# A minibinder for adenylate kinase, edit by edit

The target is adenylate kinase from unclassified Bacteroidota.

Target sequence: MLNIIMFGPPGSGKGTQSKKITEQFGFKHLSTGDMLRFEMDQKTELGEKIRTGMDNGEYVSDKLAIQLIKKSIQKNRDKEGFVFDGFPRTKDQAKALDILLEEMHYDISILLALKVPESVLIKRLNERAKISGRGEDQGVEVIKKRLGIYNSKTKPVMDYYKAKNKLRLISGVGSVDDIFYHIHEEIVSLKIK

Starting binder sequence: RETLFDYLDRKEAKGLLRFLKELADDDPEAQPAVQRIAAAIDRGESTADLFREFFDIYRRVNQ

Modelled complex:
């Protein structure tokens, strides 16, 4: 089983690339939001435990996310791997994920981070903002702030996996297929190991 | 029709909202839905449909 963390700033195309990974390699896209929705809708035993635990005032959201991830992995052992999107977002979450996976005799294989020049991201996000009627100067400063927040939040997680030799930067410039070619090569390289 | 969203008391709804705030931290399109849930909790109004709406938006933006 290969377990991949996908990182990418707003406008990087991370969602498109994650979808191509799941389709091409038979991976499961992990969404803690979708899993929580399912547990609540279906009134599962885990959903009941989650609901009542919220009333007890002790919820570290990391514990909830880990419970949902564990159940998803157990239900999808037949998949070739997982694509983690939106979790982990902190170093503590990354450590908790590593502990869970080690208990299950798995690990994180790699963190793939899409790297896109700030100017390209500003252009992409400005094209979206023109529909909303915002001015380019105000849109540029808002976009730069969002990118700064993204970078500051992701750096501790990337440093954590870099120290484990599990970080790869992938250029997010080019066509969807050009970007995916590089992602494909990284995943194939991991499968040979 | 009957889900665990329909059984949340006020404390449970606040707890779920706290998780959703963190879940949606990077999703500005979902922030208005978070604020609607917060307002409904403060007013003692039903939240079940608002939670379901949040997850519909969240799924759409994270596809």
């Amino acid at each position: 089983m290969l377990n991949i963390i996908m990182f990418g700033p707003p406008g990087s195309g991370k969602g498109t690339q994650s979808k191509k990974i799941t389709e091409q390699f038979g991976f499961k896209h992990l969404s803690t939001g979708d899993m929580l929705r399912f547990e609540m809708d279906q009134k599962t035993e885990l959903g009941e435990k989650i609901r009542t635990g919220m009333d007890n005032g002790e919820y570290v959201s990391d514990k909830l996310a880990i419970q949902l991830i564990k159940k998803s992995i157990q239900k999808n052992r037949d998949k070739e791997g997982f694509v983690f999107d939106g979790f982990p977002r902190t170093k503590d979450q990354a450590k908790a994920l590593d502990i869970l996976l080690e208990e299950m005799h798995y690990d994180i294989s790699i963190l793939l981070a899409l790297k896109v020049p700030e100017s390209v991201l500003i252009k992409r996000l400005n094209e979206r903002a023109k529909i909303s009627g915002r001015g380019e100067d105000q849109g540029v400063e808002v976009i730069k702030k969002r990118l700064g927040i993204y970078n500051s939040k992701t750096k501790p997680v990337m440093d954590y996996y870099k120290a484990k030799n599990k970080l790869r930067l992938i250029s997010g410039v080019g066509s969807v297929d050009d970007i995916f070619y590089h992602i494909h090569e990284e995943i194939v390289s991991l499968k040979i190991k | 029709r009957e889900t665990l969203f329909d059984y949340l008391d006020r404390k449970e709804a606040k707890g779920l909202l706290r998780f959703l705030k963190e879940l949606a931290d990077d999703d500005p399109e979902a922030q208005p839905a978070v604020q609607r849930i917060a307002a409904a909790i403060d007013r003692g109004e039903s939240t079940a449909d608002l939670f379901r709406e949040f997850f519909d938006i969240y799924r759409r933006v994270n596809q």

Every structure here, and every gain or loss in binding, is a computational prediction that no experiment has checked.

## Helix 1 and its flanking loops

What does E12G do in the binder's first helix? It is expected to enhance affinity. E12 lies against target R51 and forms a salt bridge with it, whereas glycine makes no lasting contact. Meanwhile, binder L4 gains packing with target R51, and binder L8 with target M40, so removing the side chain may let the N-terminal loop settle closer. This mutant becomes the template, the best design so far, on which new edits are made and judged.

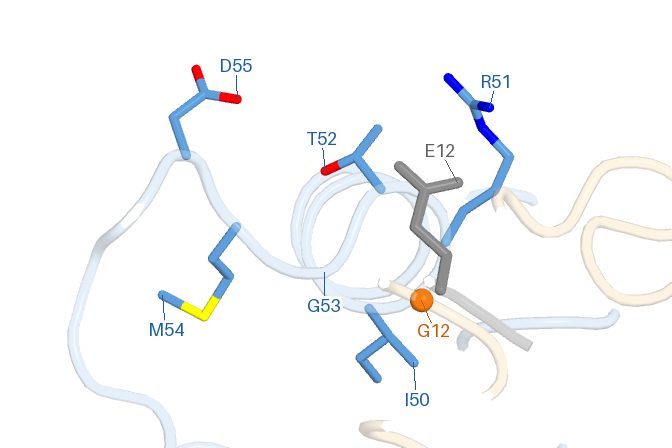
E12G is shown with the old side chain in gray, the new residue in orange, and target residues including R51, M54 and D55 in blue. Dashes in these pictures mark polar contacts in a single prediction; the discussion ignores those that don't recur across predictions.

How does loop edit D9T fare together with A13Q in helix 1? The pair is predicted to be very damaging. Neither original residue touches the target consistently in the template, yet the mutant cannot be placed reliably. The contacts do not explain this.

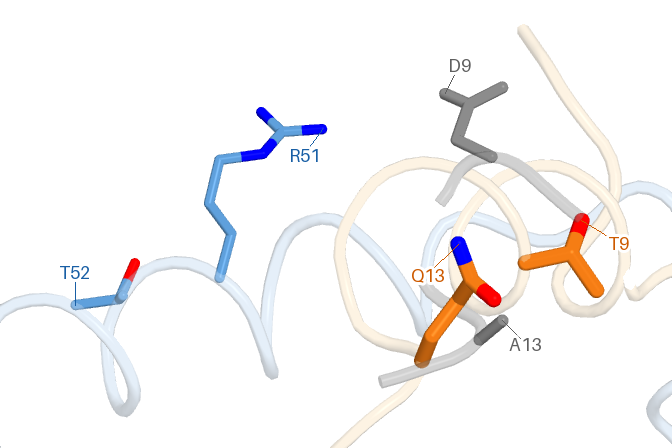
D9T and A13Q appear with target R51 and T52.

What about D9K and D25F, in the loops on either side of helix 1? The modelled interaction gets much weaker. Binder position 9 still lacks a steady partner. D25F trades a salt bridge to target K153 for packing against R89, I149, Y150 and K153. The binder shifts, and its L4 loses target K43, G47 and E48. An acid may suit this basic patch better than a ring, though either edit could be responsible.

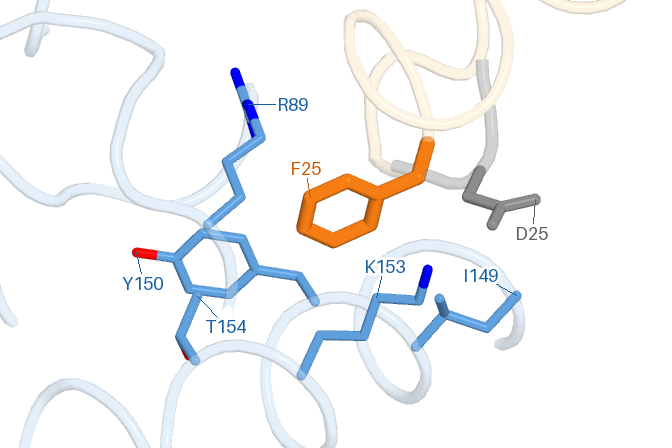
D25F is drawn with target R89, I149, Y150 and K153.

How does the loop respond to D9S alone? This edit is expected to hurt badly, leaving no dependable binding arrangement. Since D9 has no persistent target contact here, its carboxylate may instead help shape the turn into helix 1.

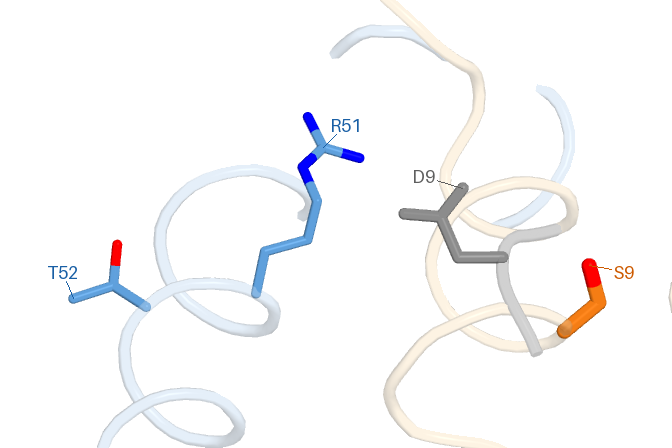
D9S appears with target R51 and T52.

## The nonpolar side of helix 1

What follows from L16P with F19L? Together they are expected to reduce affinity sharply. In the template, binder L16 grazes target L36, while binder F19 rests against L36, S61 and L64. The mutant has no well-defined placement. Proline may disrupt the helix, and leucine may fill the largely hydrophobic patch less fully, but the two effects cannot be separated.

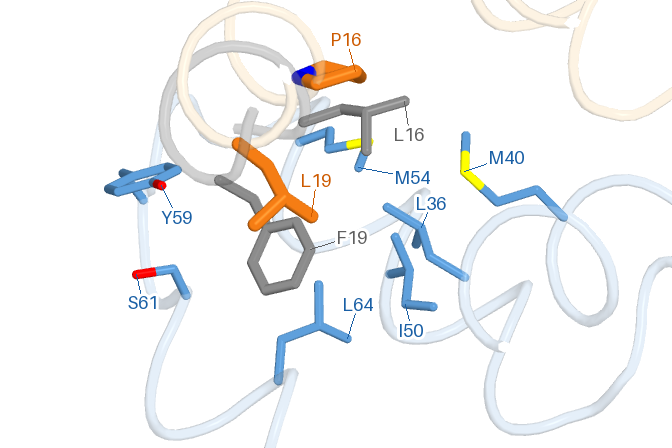
L16P and F19L are shown with target residues including L36, M54, S61 and L64.

What does L23Q do farther along this helix? It is predicted to be highly damaging. The leucine only brushes target T32, G33 and R89, yet with glutamine no convincing complex emerges. A nonpolar side chain here may support the binder's own packing.

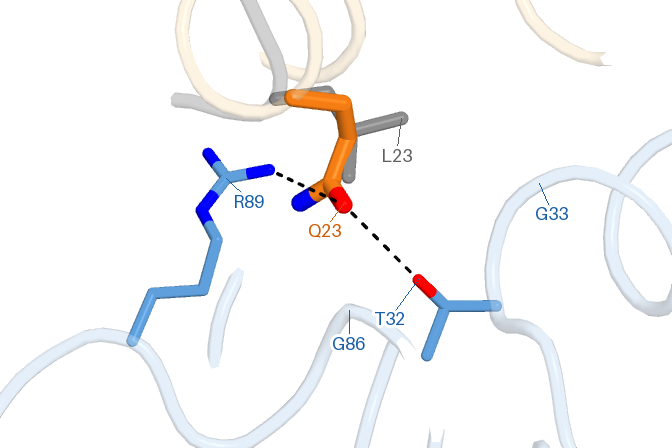
L23Q is drawn with target T32, G33, G86 and R89.

And L23I, paired with D25T in the next loop? The modelled interaction weakens greatly, and the binder's position becomes uncertain. Isoleucine keeps the hydrophobicity of the lightly touching L23 but branches nearer the backbone, which helices accommodate less well. Threonine lacks the charge for D25's salt bridge to target K153. Either change could matter.

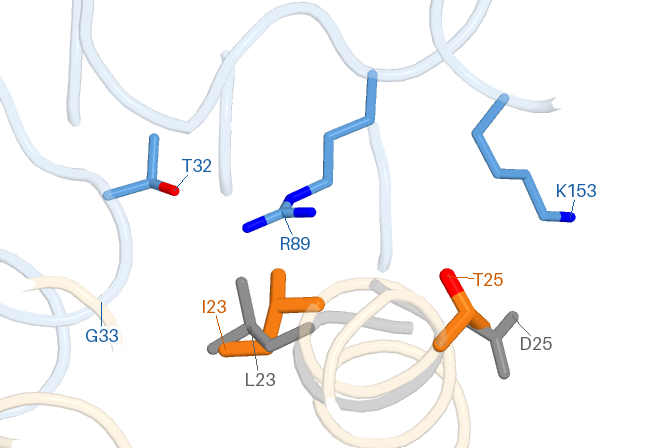
L23I and D25T appear with target T32, G33, R89 and K153.

## The N-terminal loop and helices 1 and 3

How does L8N affect the N-terminal loop's fit? A large drop in affinity is expected. Binder L8 nestles against target M40 and R51, while the asparagine mutant finds no reliable fit. A short polar amide is probably a poor partner for methionine and the hydrocarbon stem of arginine.

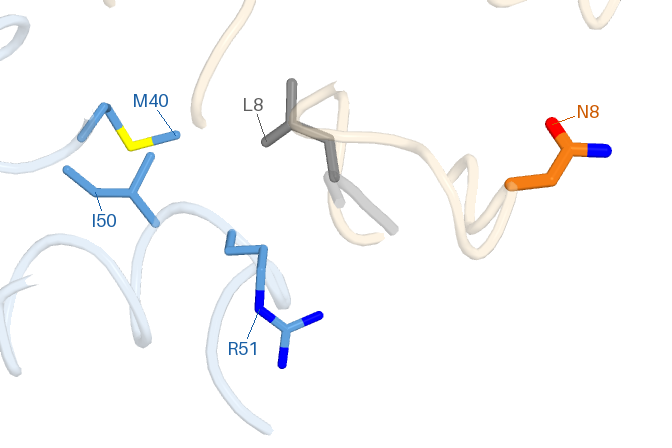
L8N is overlaid on the template's pose beside target M40, I50 and R51.

What if L23Q is combined with Y58L in helix 3? This mutant is expected to hurt binding severely. In the template, binder Y58 lies on target G33 and binder L23 skims the same area; with both replaced, the binding mode is unresolved. L23Q is already predicted to be very damaging alone, so little can be concluded about Y58L.

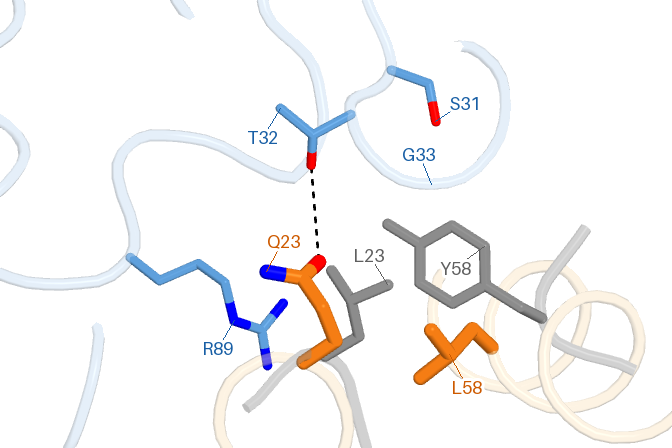
L23Q and Y58L are shown with target S31, T32, G33 and R89.

What comes of R52F, also in helix 3? The modelled interaction gets far weaker. Binder R52 makes only glancing contact with target R37, and the mutant cannot be positioned with confidence. So light a contact does not account for the loss.

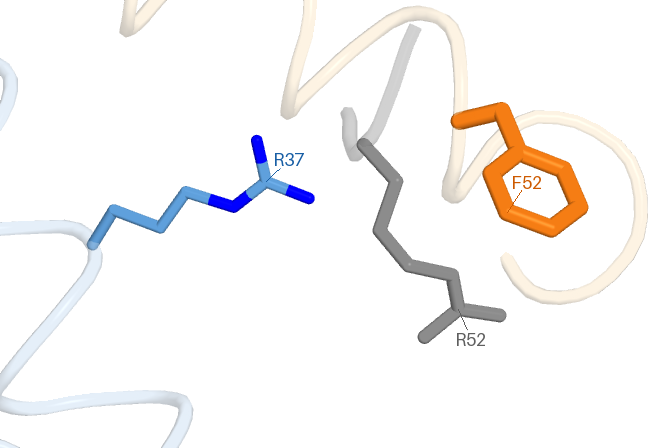
R52F is superimposed on the template's pose near target R37.

How do D9G and K11H fare where the loop enters helix 1? They are predicted to be strongly damaging, with no clear bound arrangement. D9 has no steady target partner, and binder K11 just reaches target M54, D55 and N56. Histidine may complement the acidic D55 less well than lysine, but D9S suggests that losing the aspartate could be enough.

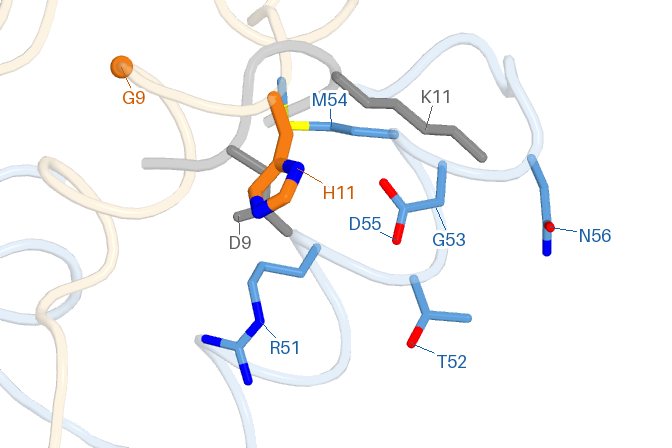
D9G and K11H appear with target R51 through N56.

What does L4D do near the binder's N-terminus? It is expected to reduce affinity greatly. L4 shares a backbone hydrogen bond with target M40 and tucks among M40, K43, G47, E48 and R51. The mutant yields no trustworthy placement. Aspartate probably sacrifices nonpolar packing while bringing a negative charge near target E48.

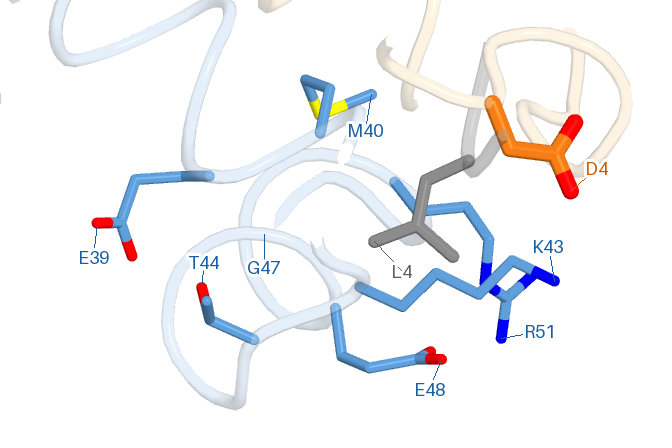
L4D is laid onto the template's pose among target residues including M40, K43, E48 and R51.

What happens with loop edit Y7K plus G15Q in helix 1? The pair is predicted to be advantageous. Binder K7 keeps the tyrosine's packing against target R51 and adds a salt bridge to E48, despite lying near the positive K43. Binder Q15 reaches target M54 and G57, where glycine had no lasting contact. Elsewhere, binder D25 gains a hydrogen bond involving backbone with target R146, and binder E29 a salt bridge to target R128. Charge pairing and added surface may both contribute, but neither edit is tested alone. This mutant becomes the template.

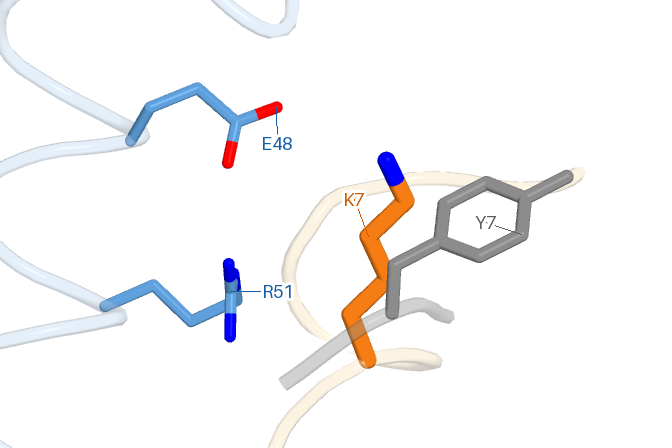
Y7K is drawn with target E48 and R51.

## Around target T32, G33 and M40

What does L23Q do on this template? The modelled interaction gets weaker. Where leucine lightly touches target T32, G33 and R89, glutamine forms a hydrogen bond with T32 and another, involving backbone, with R89. However, binder D25, D26 and E29 lose their respective links to target R146, R89 and R128. The new bonds apparently do not repay those losses.

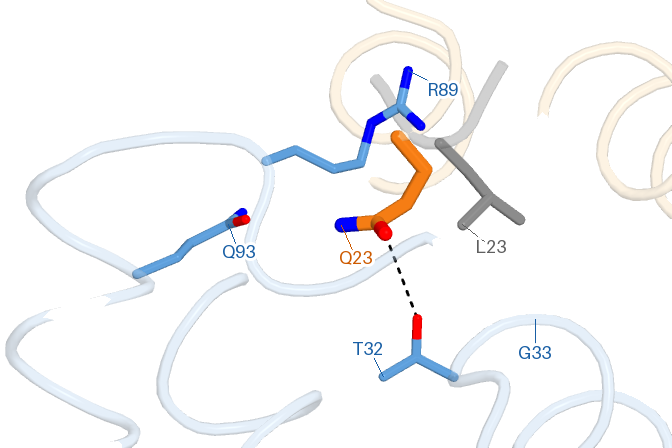
L23Q appears with target T32, G33, R89 and Q93.

How about L4I in the loop with L23Y in helix 1? The combination is expected to hurt considerably. Binder I4 retains all the leucine's contacts. Binder Y23 presses against target T32 and hydrogen-bonds to it, while binder D25 loses its salt bridge to target R89. The bulkier ring may disturb that neighborhood, although a cost from L4I cannot be excluded.

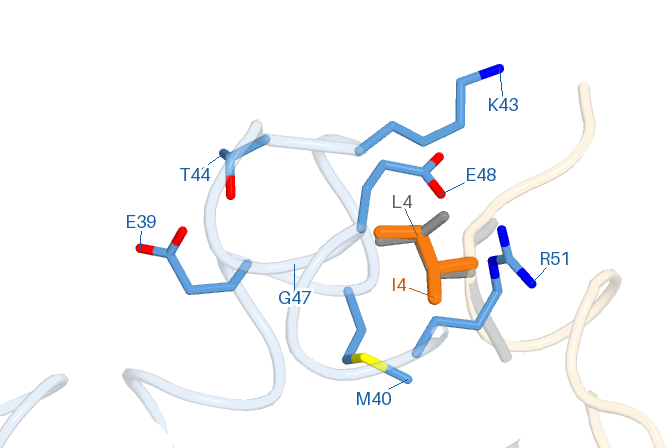
L4I is shown with target residues including M40, K43, G47, E48 and R51.

What do Y58D and R59P do in helix 3? They are predicted to be very damaging. Binder Y58 grazes target S31 and G33, and binder R59 forms a salt bridge with target D34; neither replacement holds a contact. The binder shifts, its D25 and D26 lose their salt bridges to target R89, and D25 also loses its bond to target R146. Lost charge pairing and a helix distorted by proline are both plausible causes.

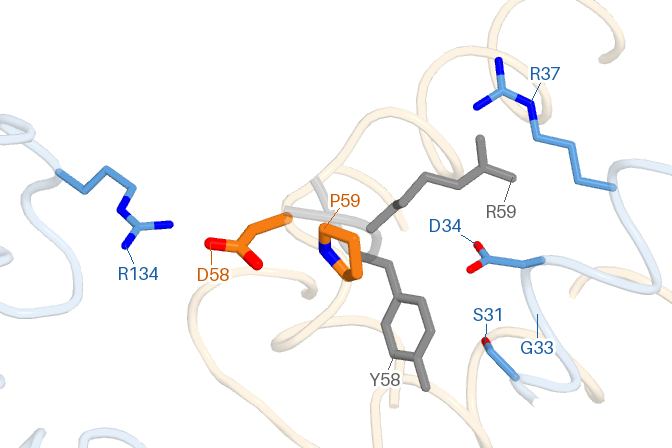
Y58D and R59P appear with target S31, G33, D34, R37 and R134.

## The whole interface

The best design carries Y7K, E12G and G15Q. It is predicted to bind far better than the starting binder, with a confidently modelled interface.

Its sequence: RETLFDKLDRKGAKQLLRFLKELADDDPEAQPAVQRIAAAIDRGESTADLFREFFDIYRRVNQ

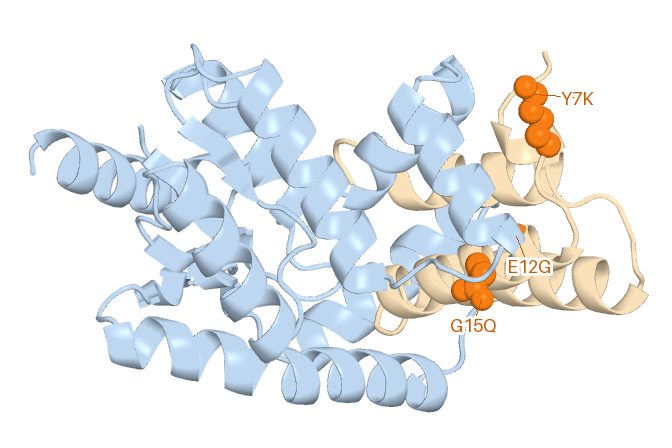
The complete complex shows the target in pale blue, the binder in pale orange, and side chains changed from the start as orange spheres.

The predictions favor nonpolar binder side chains at L4 and L8, against target M40 and R51, and aromatic ones at F19 and F55, around target L36, although F55 is never varied. They favor glycine over glutamate at binder position 12, and lysine at 7 together with glutamine at 15.

Complementary charges complete the modelled interface. Binder D25 and D26 meet target R89, with D25 also reaching K153, while binder E29, D56 and R59 pair with target R128, R37 and D34, respectively.

The predictions also favor keeping binder D9, L23 and R52, even where their contacts look sparse. They argue against polar replacements for the leucines at 4, 8 and 23 and, less certainly because those edits come in pairs, against prolines in the helices or removing the charges at 25 and 59.